# Designing an antibody Fv against an XRE family transcriptional regulator

The target is an XRE family transcriptional regulator, possibly just one domain of it. The binder is an antibody Fv with a heavy chain (HC) and a light chain (LC). Nothing here has been tested at the bench: all structures and effects on binding are model predictions.

Target: MNMGERLRELRLRRNISQEEVARHIGITRSAYSHYEINNRQPVYETLIKLAAFFDVSLDYMIGGTSSKHKSETSDTQDTREIMSLLQHMDQEQRRKSIRLMSDLIRQEPQERSGGG

Starting design: VH: EVQLQQSGAELVRPGALVKLSCKASGFILFLSSIHWVKQRPEQGLELIGWINPLLDMIIYDPKFQDKASITADTSSNTAYLQLSSLTSEDTAVYYCARRKYRAFDYWGQGTTLTVSS VL: DIKMTQSPSSMSASLGESVTITCKASRDLFGFLSWYQQKPWKSPKTLIYYADVLEDGVPSRFSGSGSGQDYSLTISSLESDDTATYYCLQSLTHLATFGSGTKLELK

Computed backbone of the complex, before any changes:
């Protein structure tokens, strides 16, 4: 299951509209609808907001794997490391760092570096 | 280490207003979902509402819509629960809890509020 | 809104026994259910999330199961320290709902 399908599933299971999700995330309904059908990938800041809104891990949302905590290996460690880094930044630093990570993810066709 | 430190016990009169605090340490409040939970004596757990500053979202159970006001001060890393027009029905222990990945992973120690004439 | 029916409301059991507590939801939760333990005068403690995933530091004698509308918490090989009230929580919706609680006492 890809990210767009996961977003649609999470939304429909809660019986809420695309407009409601978009409003809380601070994006247009049109932008959100494109994420659900995989026509467009969200920047990392938007990914973090979507994960927070649906209250799921970034790994679950991006990779389509179970949110079941299987291993305290690289994926879980990467997630904790990213959150730790963000905790030590002010708001502008966080925005810059999130955009940089988003750009790196788009440049890495093998794996999503933010999948952790 | 992750902790949620709540303010001390309160004894107040009916009709008063009280503001309870929940200070986070070991994580950034701005990036987190903080929930408030009420437990009356000898009774179960009841969600009041929650706040997520990153999303600029505050959600209340309709039962508490006119009773409770939830805020956060990200500069002090503290969430607040304000309760107004207090009655004996508001006598309870109030918990704050962090919600992460669809579960509450950390709980405050609770604040006892007693409303007595 | 999602109604949660937790049963039994109370129970007594002996050391070393196995007990099962159930939660039934008014609709499919898709596994978005968690279990909490609360000892007298203490804040709740997370045991299980996503229906069957054990929280770090929780003994393996605790286990969760279920899907759809029906979920269970099983405590095997009961110890005296397990005397507590247990709650389920549905977290499918933004406004989560607790079960009414199950008070467990050891004989």
């Amino acid at each position: 299951m890809n990210m767009g399908e996961r977003l649609r599933e999470l939304r429909l299971r809660r019986n809420i509209s695309q407009e409601e999700v978009a409003r809380h995330i601070g994006i247009t309904r049109s932008a959100y609808s494109h994420y659900e059908i995989n026509n467009r990938q969200p920047v990392y800041e938007t990914l973090i907001k979507l994960a927070a809104f649906f209250d799921v891990s970034l790994d679950y949302m991006i990779g389509g794997t179970s949110s079941k905590h299987k291993s305290e290996t690289s994926d879980t460690q990467d997630t904790r490391e990213i959150m730790s880094l963000l905790q030590h930044m002010d708001q502008e630093q966080r925005r810059k760092s999130i955009r940089l990570m988003s750009d790196l993810i788009r440049q890495e066709p093998q794996e999503r570096s933010g999948g952790g | 280490e992750v902790q949620l430190q709540q303010s001390g016990a309160e004894l107040v009169r009916p009709g008063a207003l009280v503001k309870l605090s929940c200070k986070a340490s070991g994580f950034i409040l701005f990036l987190s979902s903080i929930h408030w939970v009420k437990q009356r004596p000898e009774q179960g757990l009841e969600l009041i509402g929650w706040i997520n500053p990153l999303l600029d979202m505050i959600i209340y159970d309709p039962k508490f819509q006119d009773k409770a006001s939830i805020t956060a001060d990200t500069s002090s890393n503290t969430a607040y629960l304000q309760l107004s027009s207090l009655t004996s029905e508001d006598t309870a222990v109030y918990y704050c809890a962090r919600r992460k990945y669809r579960a509450f992973d950390y709980w405050g120690q609770g604040t006892t509020l007693t409303v007595s004439s | 809104d999602i109604k949660m029916t937790q049963s039994p409301s109370s129970m007594s059991a002996s050391l070393g026994e196995s007990v099962t507590i159930t939660c039934k939801a008014s609709r499919d939760l898709f596994g978005f259910l968690s279990w909490y333990q609360q000892k007298p005068w203490k804040s709740p403690k997370t045991l299980i999330y996503y229906a069957d995933v054990l929280e770090d530091g929780v003994p393996s004698r605790f286990s969760g199961s279920g899907s759809g509308q029906d979920y269970s918490l099983t405590i095997s090989s009961l110890e005296s320290d397990d005397t507590a009230t247990y709650y389920c929580l549905q977290s499918l919706t933004h406004l989560a709902t607790f079960g009414s609680g199950t008070k467990l006492e050891l004989k």

Numbering is sequential along each chain, and residues without an HC or LC label belong to the target.

In the starting design, CDR-H2 lays HC L54, L55 and M57 across a helical surface formed by H24, K49, A52 and F53. CDR-H3 meets the stretch from F54 to S57, where HC R99 forms a salt bridge with D55, and HC Y101 and R102 hydrogen-bond to D55 through their backbones. LC R27, F30 and L92 gather around R13, while LC H94 touches F53 and LC V53 rests against K68 and H69.

Each mutant is built from and compared with the working design, the best so far.

## 1. HC M57F

HC M57, in CDR-H2, packs against H24 and F53. If we introduce M57F, the model predicts looser binding, so methionine stays.

The pose shifts, and the phenylalanine keeps H24 but loses F53. A flexible chain probably reaches both residues more easily than a rigid ring can.

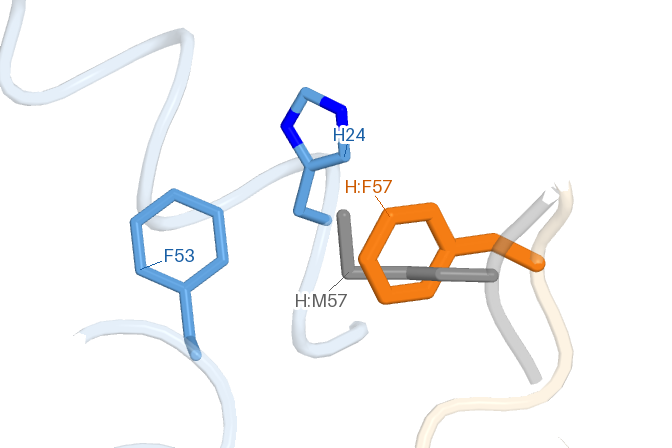
HC M57F beside H24 and F53, with the old binder laid onto the new pose and the old side chain in gray, the new in orange and target residues in blue. Only one of the repeated predictions is pictured each time, with dashes for its possible hydrogen bonds; the text goes by what most predictions agree on, which may be fewer bonds.

## 2. LC F30M, F32L and V53L

In CDR-L1, LC F30 lies against R13 and LC F32 grazes L10. In CDR-L2, LC V53 contacts K68 and H69. Once F30M, F32L and V53L are made together, binding is expected to decrease, and we keep none of them.

The mutant has no reliable pose. Losing the ring beside R13 may matter, but we cannot separate the three effects.

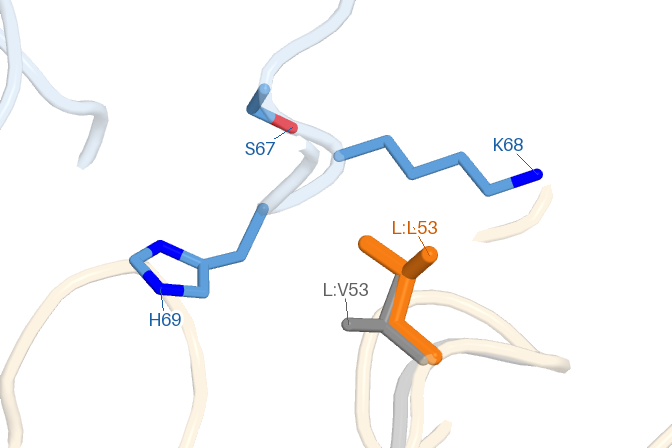
LC V53L near S67, K68 and H69, with the mutant laid onto the earlier pose.

## 3. HC L55I

HC L55, in CDR-H2, sits against K49, A52 and F53. The L55I mutant's predicted affinity is about the same as the working design's, and leucine is retained.

Isoleucine touches the same residues. This greasy patch apparently accepts either branching pattern in a side chain of this size.

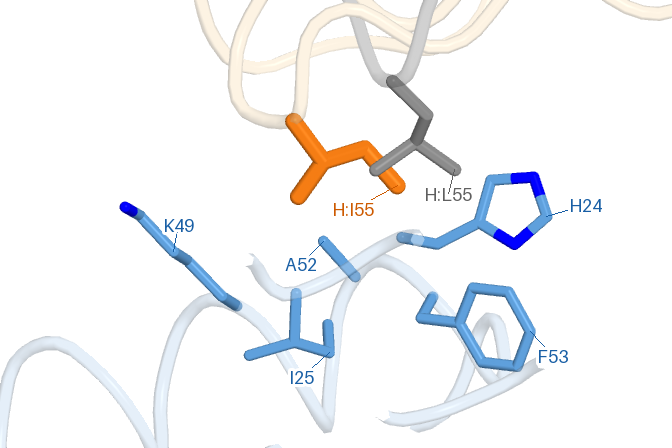
HC L55I among H24, I25, K49, A52 and F53.

## 4. HC N52H, HC R102Y and LC F30Y

HC N52, in CDR-H2, only brushes A52. HC R102, in CDR-H3, hydrogen-bonds to the F54 backbone and to D55, but lies near the similarly charged R14. LC F30 rests on R13. If we introduce N52H, R102Y and F30Y, we see tighter predicted binding, and this mutant becomes the working design.

In a shifted pose, HC H52 packs against A52 and LC Y30 stays on R13. HC Y102 preserves the bonds to F54 and D55 and adds one to R14, while HC Y101 now also leans on D55. Replacing charge repulsion with a hydrogen bond is a plausible benefit, although the gain belongs to the three substitutions together.

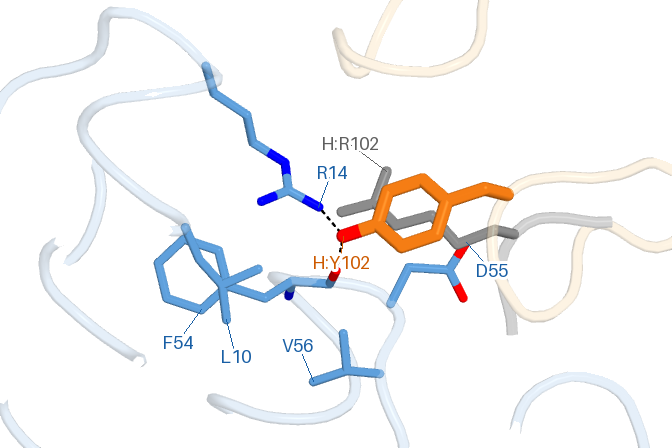
HC R102Y with L10, R14, F54, D55 and V56.

## 5. HC R99L and F104L

Both positions are in CDR-H3, where HC R99 pairs with D55 and HC F104 has no lasting target contact. With R99L and F104L in place, binding is expected to decrease sharply, so both are discarded.

No dependable pose emerges. Leucine cannot form the salt bridge, and replacing HC F104 might also disturb the loop's support. This mutant alone cannot distinguish the two.

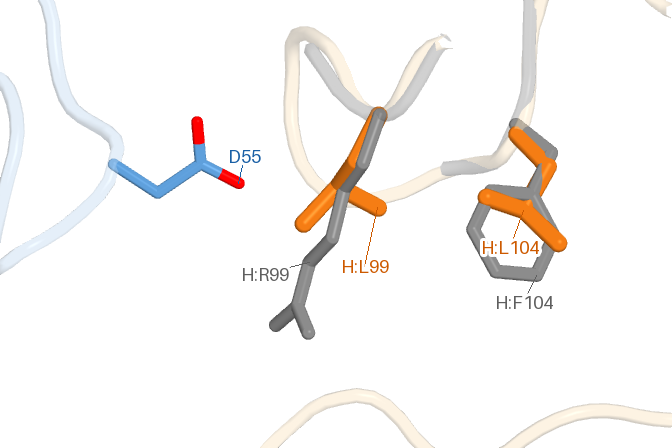
HC R99L and F104L shown with D55, with the mutant laid onto the earlier pose.

## 6. LC R27G

LC R27, in CDR-L1, hydrogen-bonds to the backbone of R13. The R27G mutant's modelled affinity is lower than the working design's, so arginine remains.

The pose moves, and glycine makes no stable contact. The long side chain seems to tether this edge of the interface, and glycine may also loosen the loop.

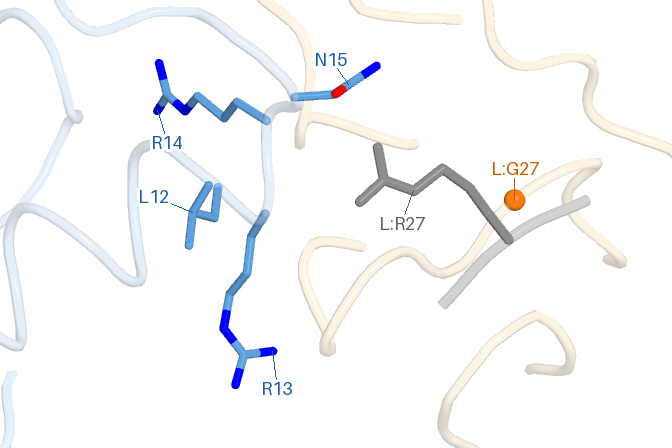
LC R27G near L12, R13, R14 and N15.

## 7. HC R99L

Here HC R99, the salt-bridge partner of D55, is changed alone. If we introduce R99L, the prediction is much looser binding, and the working design stands.

Again the model cannot place the binder with confidence. This substitution is therefore sufficient for a loss like that of mutant 5, most likely because it strips the D55 carboxylate of its positive partner.

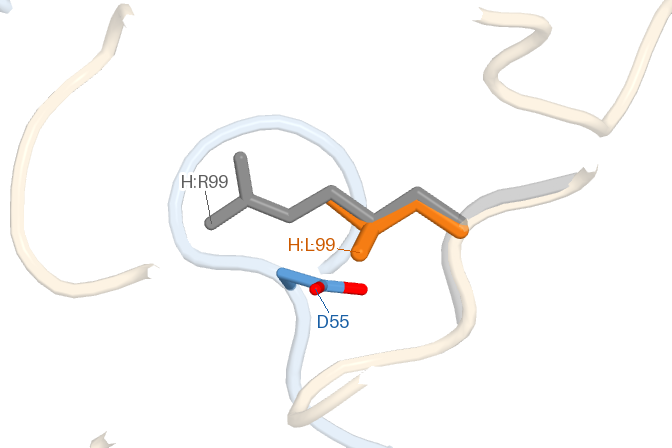
HC R99L and D55, with the mutant laid onto the earlier pose.

## 8. HC S32H

HC S32, in CDR-H1, makes no persistent target contact. With S32H, binding is expected to stay roughly level, and we keep serine.

Histidine finds no steady partner either. The pose shifts and HC Y101 stops packing against D55, apparently at little cost.

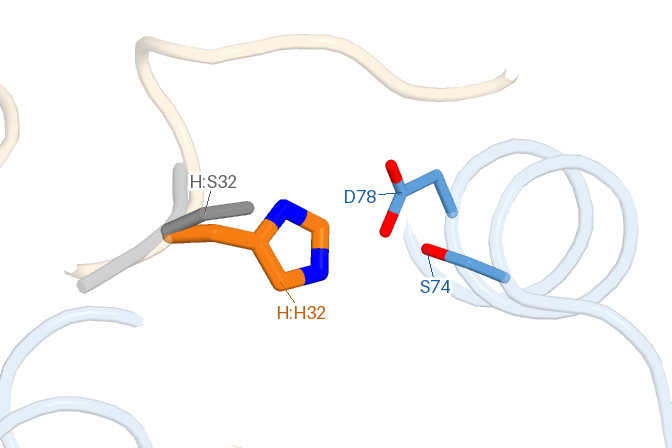
HC S32H shown with S74 and D78, with the old binder laid onto the new pose.

## 9. HC M57H

We return to HC M57, which spans H24 and F53. The M57H mutant's predicted affinity is far lower, and methionine stays.

No trustworthy pose is found. Both rings tried here fare worse than methionine, and histidine's polarity may make it a particularly poor neighbour for F53.

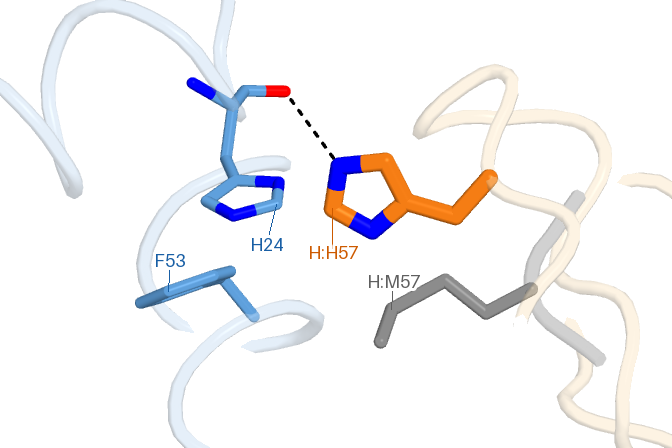
HC M57H beside H24 and F53.

## 10. HC L55M and LC L92A

HC L55 covers K49, A52 and F53. LC L92, in CDR-L3, packs against R13 and R14 and hydrogen-bonds to R14 through its backbone. If we introduce L55M and L92A, we see much looser modelled binding, so neither is kept.

The pose becomes uncertain. Alanine offers less surface to the arginines, and methionine lacks the branching that leucine and isoleucine share. Either change, or both, could be responsible.

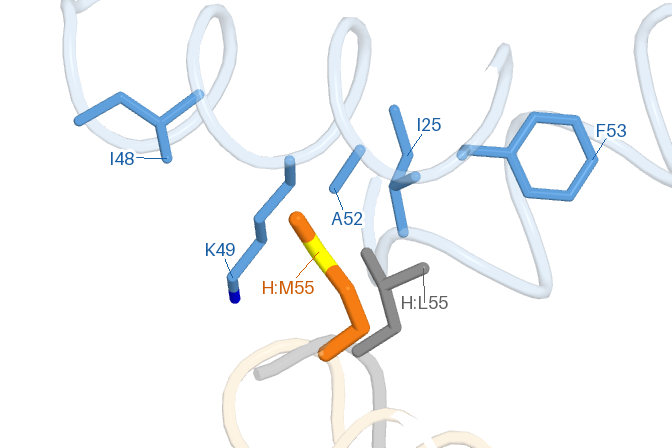
HC L55M among I25, I48, K49, A52 and F53, with the mutant laid onto the earlier pose.

## 11. LC H94F

In the working design, LC H94 of CDR-L3 makes only a glancing contact with E20. Once H94F is made, binding is expected to increase, and we carry it forward.

Phenylalanine packs against H24 and F53, the residues that HC M57 also contacts. A nonpolar ring probably covers this aromatic patch better than the more polar histidine does.

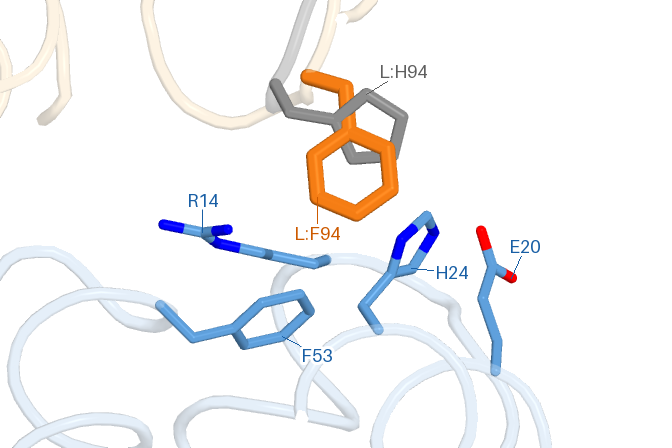
LC H94F with R14, E20, H24 and F53, with the old binder laid onto the new pose.

## 12. HC Y102T

HC Y102 packs against R14 and D55 and hydrogen-bonds to both, as well as to the F54 backbone. The Y102T mutant's computed affinity is lower, so tyrosine stays.

The pose shifts, and threonine retains only the backbone bond to D55. HC R99 is no longer close to the like-charged R14, but any relief is insufficient. Threonine seems too short to reach F54, as arginine and tyrosine both do.

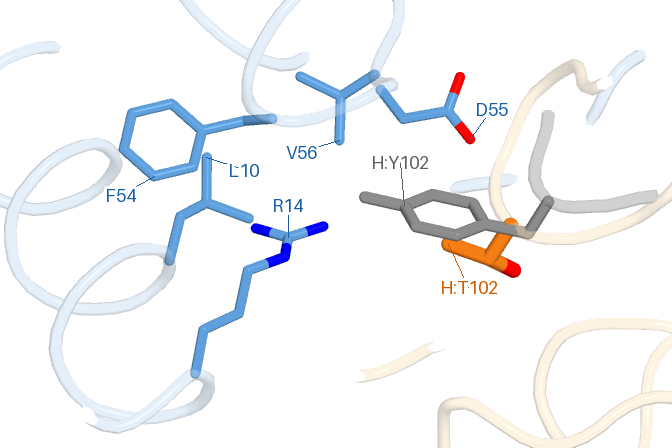
HC Y102T with L10, R14, F54, D55 and V56.

## 13. HC K100I and LC F94L

HC K100, in CDR-H3, skims D55 and D75, while LC F94 lies against H24 and F53. If we introduce K100I and F94L, the model predicts looser binding, and we drop both.

In the altered pose, HC I100 just grazes D55 and K70, and LC L94 only brushes R14, H24 and F53. HC Y102 gains packing against V56. Poorer coverage of the aromatic patch would agree with mutant 11, but removing a positive charge near aspartates may contribute too.

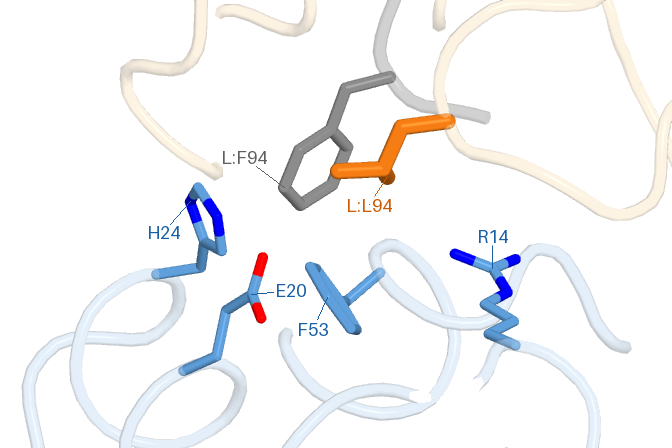
LC F94L with R14, E20, H24 and F53.

## 14. LC F32A and T93G

LC F32, in CDR-L1, now touches R13 only lightly, and LC T93, in CDR-L3, has no regular target contact. With F32A and T93G together, binding is expected to increase, giving a new working design.

The pose shifts, yet neither new residue holds a contact with the target, so the contacts do not explain the gain. Smaller side chains might let the loops settle differently.

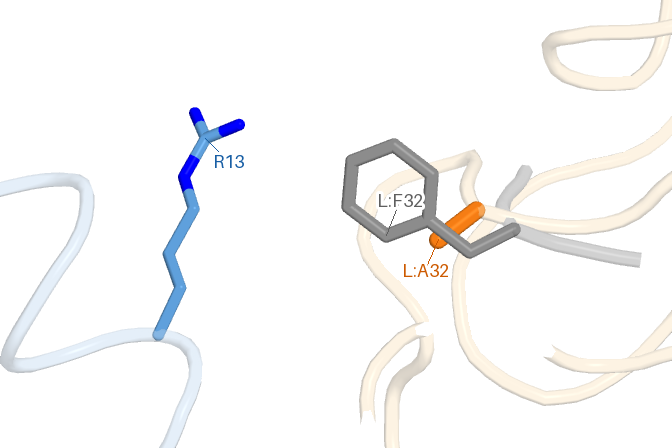
LC F32A near R13.

## 15. LC Y49H

LC Y49 is a framework residue that grazes K70. The Y49H mutant's predicted affinity is about the same, and tyrosine is retained.

The pose shifts, histidine packs against H69 and hydrogen-bonds to its backbone, and HC L31 meets M83. Added contacts need not improve a prediction, perhaps because ordering a target loop carries its own cost.

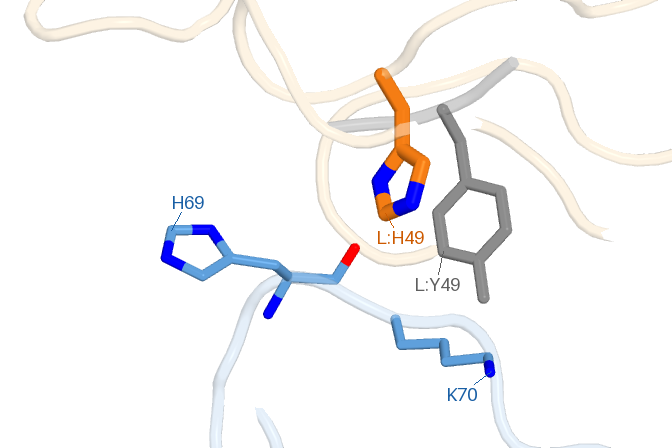
LC Y49H beside H69 and K70.

## What this target wants from a binder

The best design is mutant 14, which carries HC N52H and R102Y with LC F30Y, F32A, T93G and H94F. Its predicted binding is far better than the starting design's, although confidence in the modelled interface is only moderate.

Final design: VH: EVQLQQSGAELVRPGALVKLSCKASGFILFLSSIHWVKQRPEQGLELIGWIHPLLDMIIYDPKFQDKASITADTSSNTAYLQLSSLTSEDTAVYYCARRKYYAFDYWGQGTTLTVSS VL: DIKMTQSPSSMSASLGESVTITCKASRDLYGALSWYQQKPWKSPKTLIYYADVLEDGVPSRFSGSGSGQDYSLTISSLESDDTATYYCLQSLGFLATFGSGTKLELK

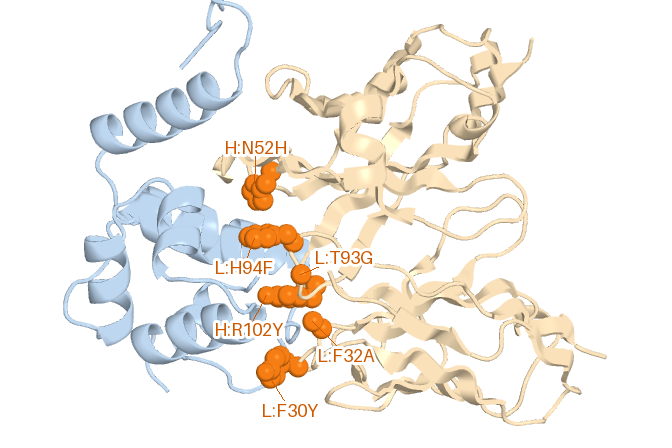
The final complex, with the target in pale blue, the binder in pale orange and side chains that differ from the start as orange spheres.

The predictions favor a CDR-H3 anchored on D55, with arginine at HC 99 for the salt bridge and backbone hydrogen bonds from HC 101 and 102. HC 102 suits a long side chain that reaches the F54 backbone, and tyrosine does this without placing another positive charge beside R14.

Around F53, they favor nonpolar side chains of particular shapes: leucine or isoleucine at HC 55, flexible methionine at HC 57 and phenylalanine at LC 94, which in the final design also contacts I16 and E20.

At R13, they favor arginine at LC 27 to bond with the target backbone. A ring at LC 30 and leucine at LC 92 supply packing, and small residues sit nearby at LC 32 and 93, though these positions were only changed in combination. Salt bridges from HC K100 to D78, LC D52 to K68 and LC E55 to K70 complete the interface, but none was probed alone.

The predictions argue against leucine at HC 99, phenylalanine or histidine at HC 57, and shortening HC 102 or LC 27.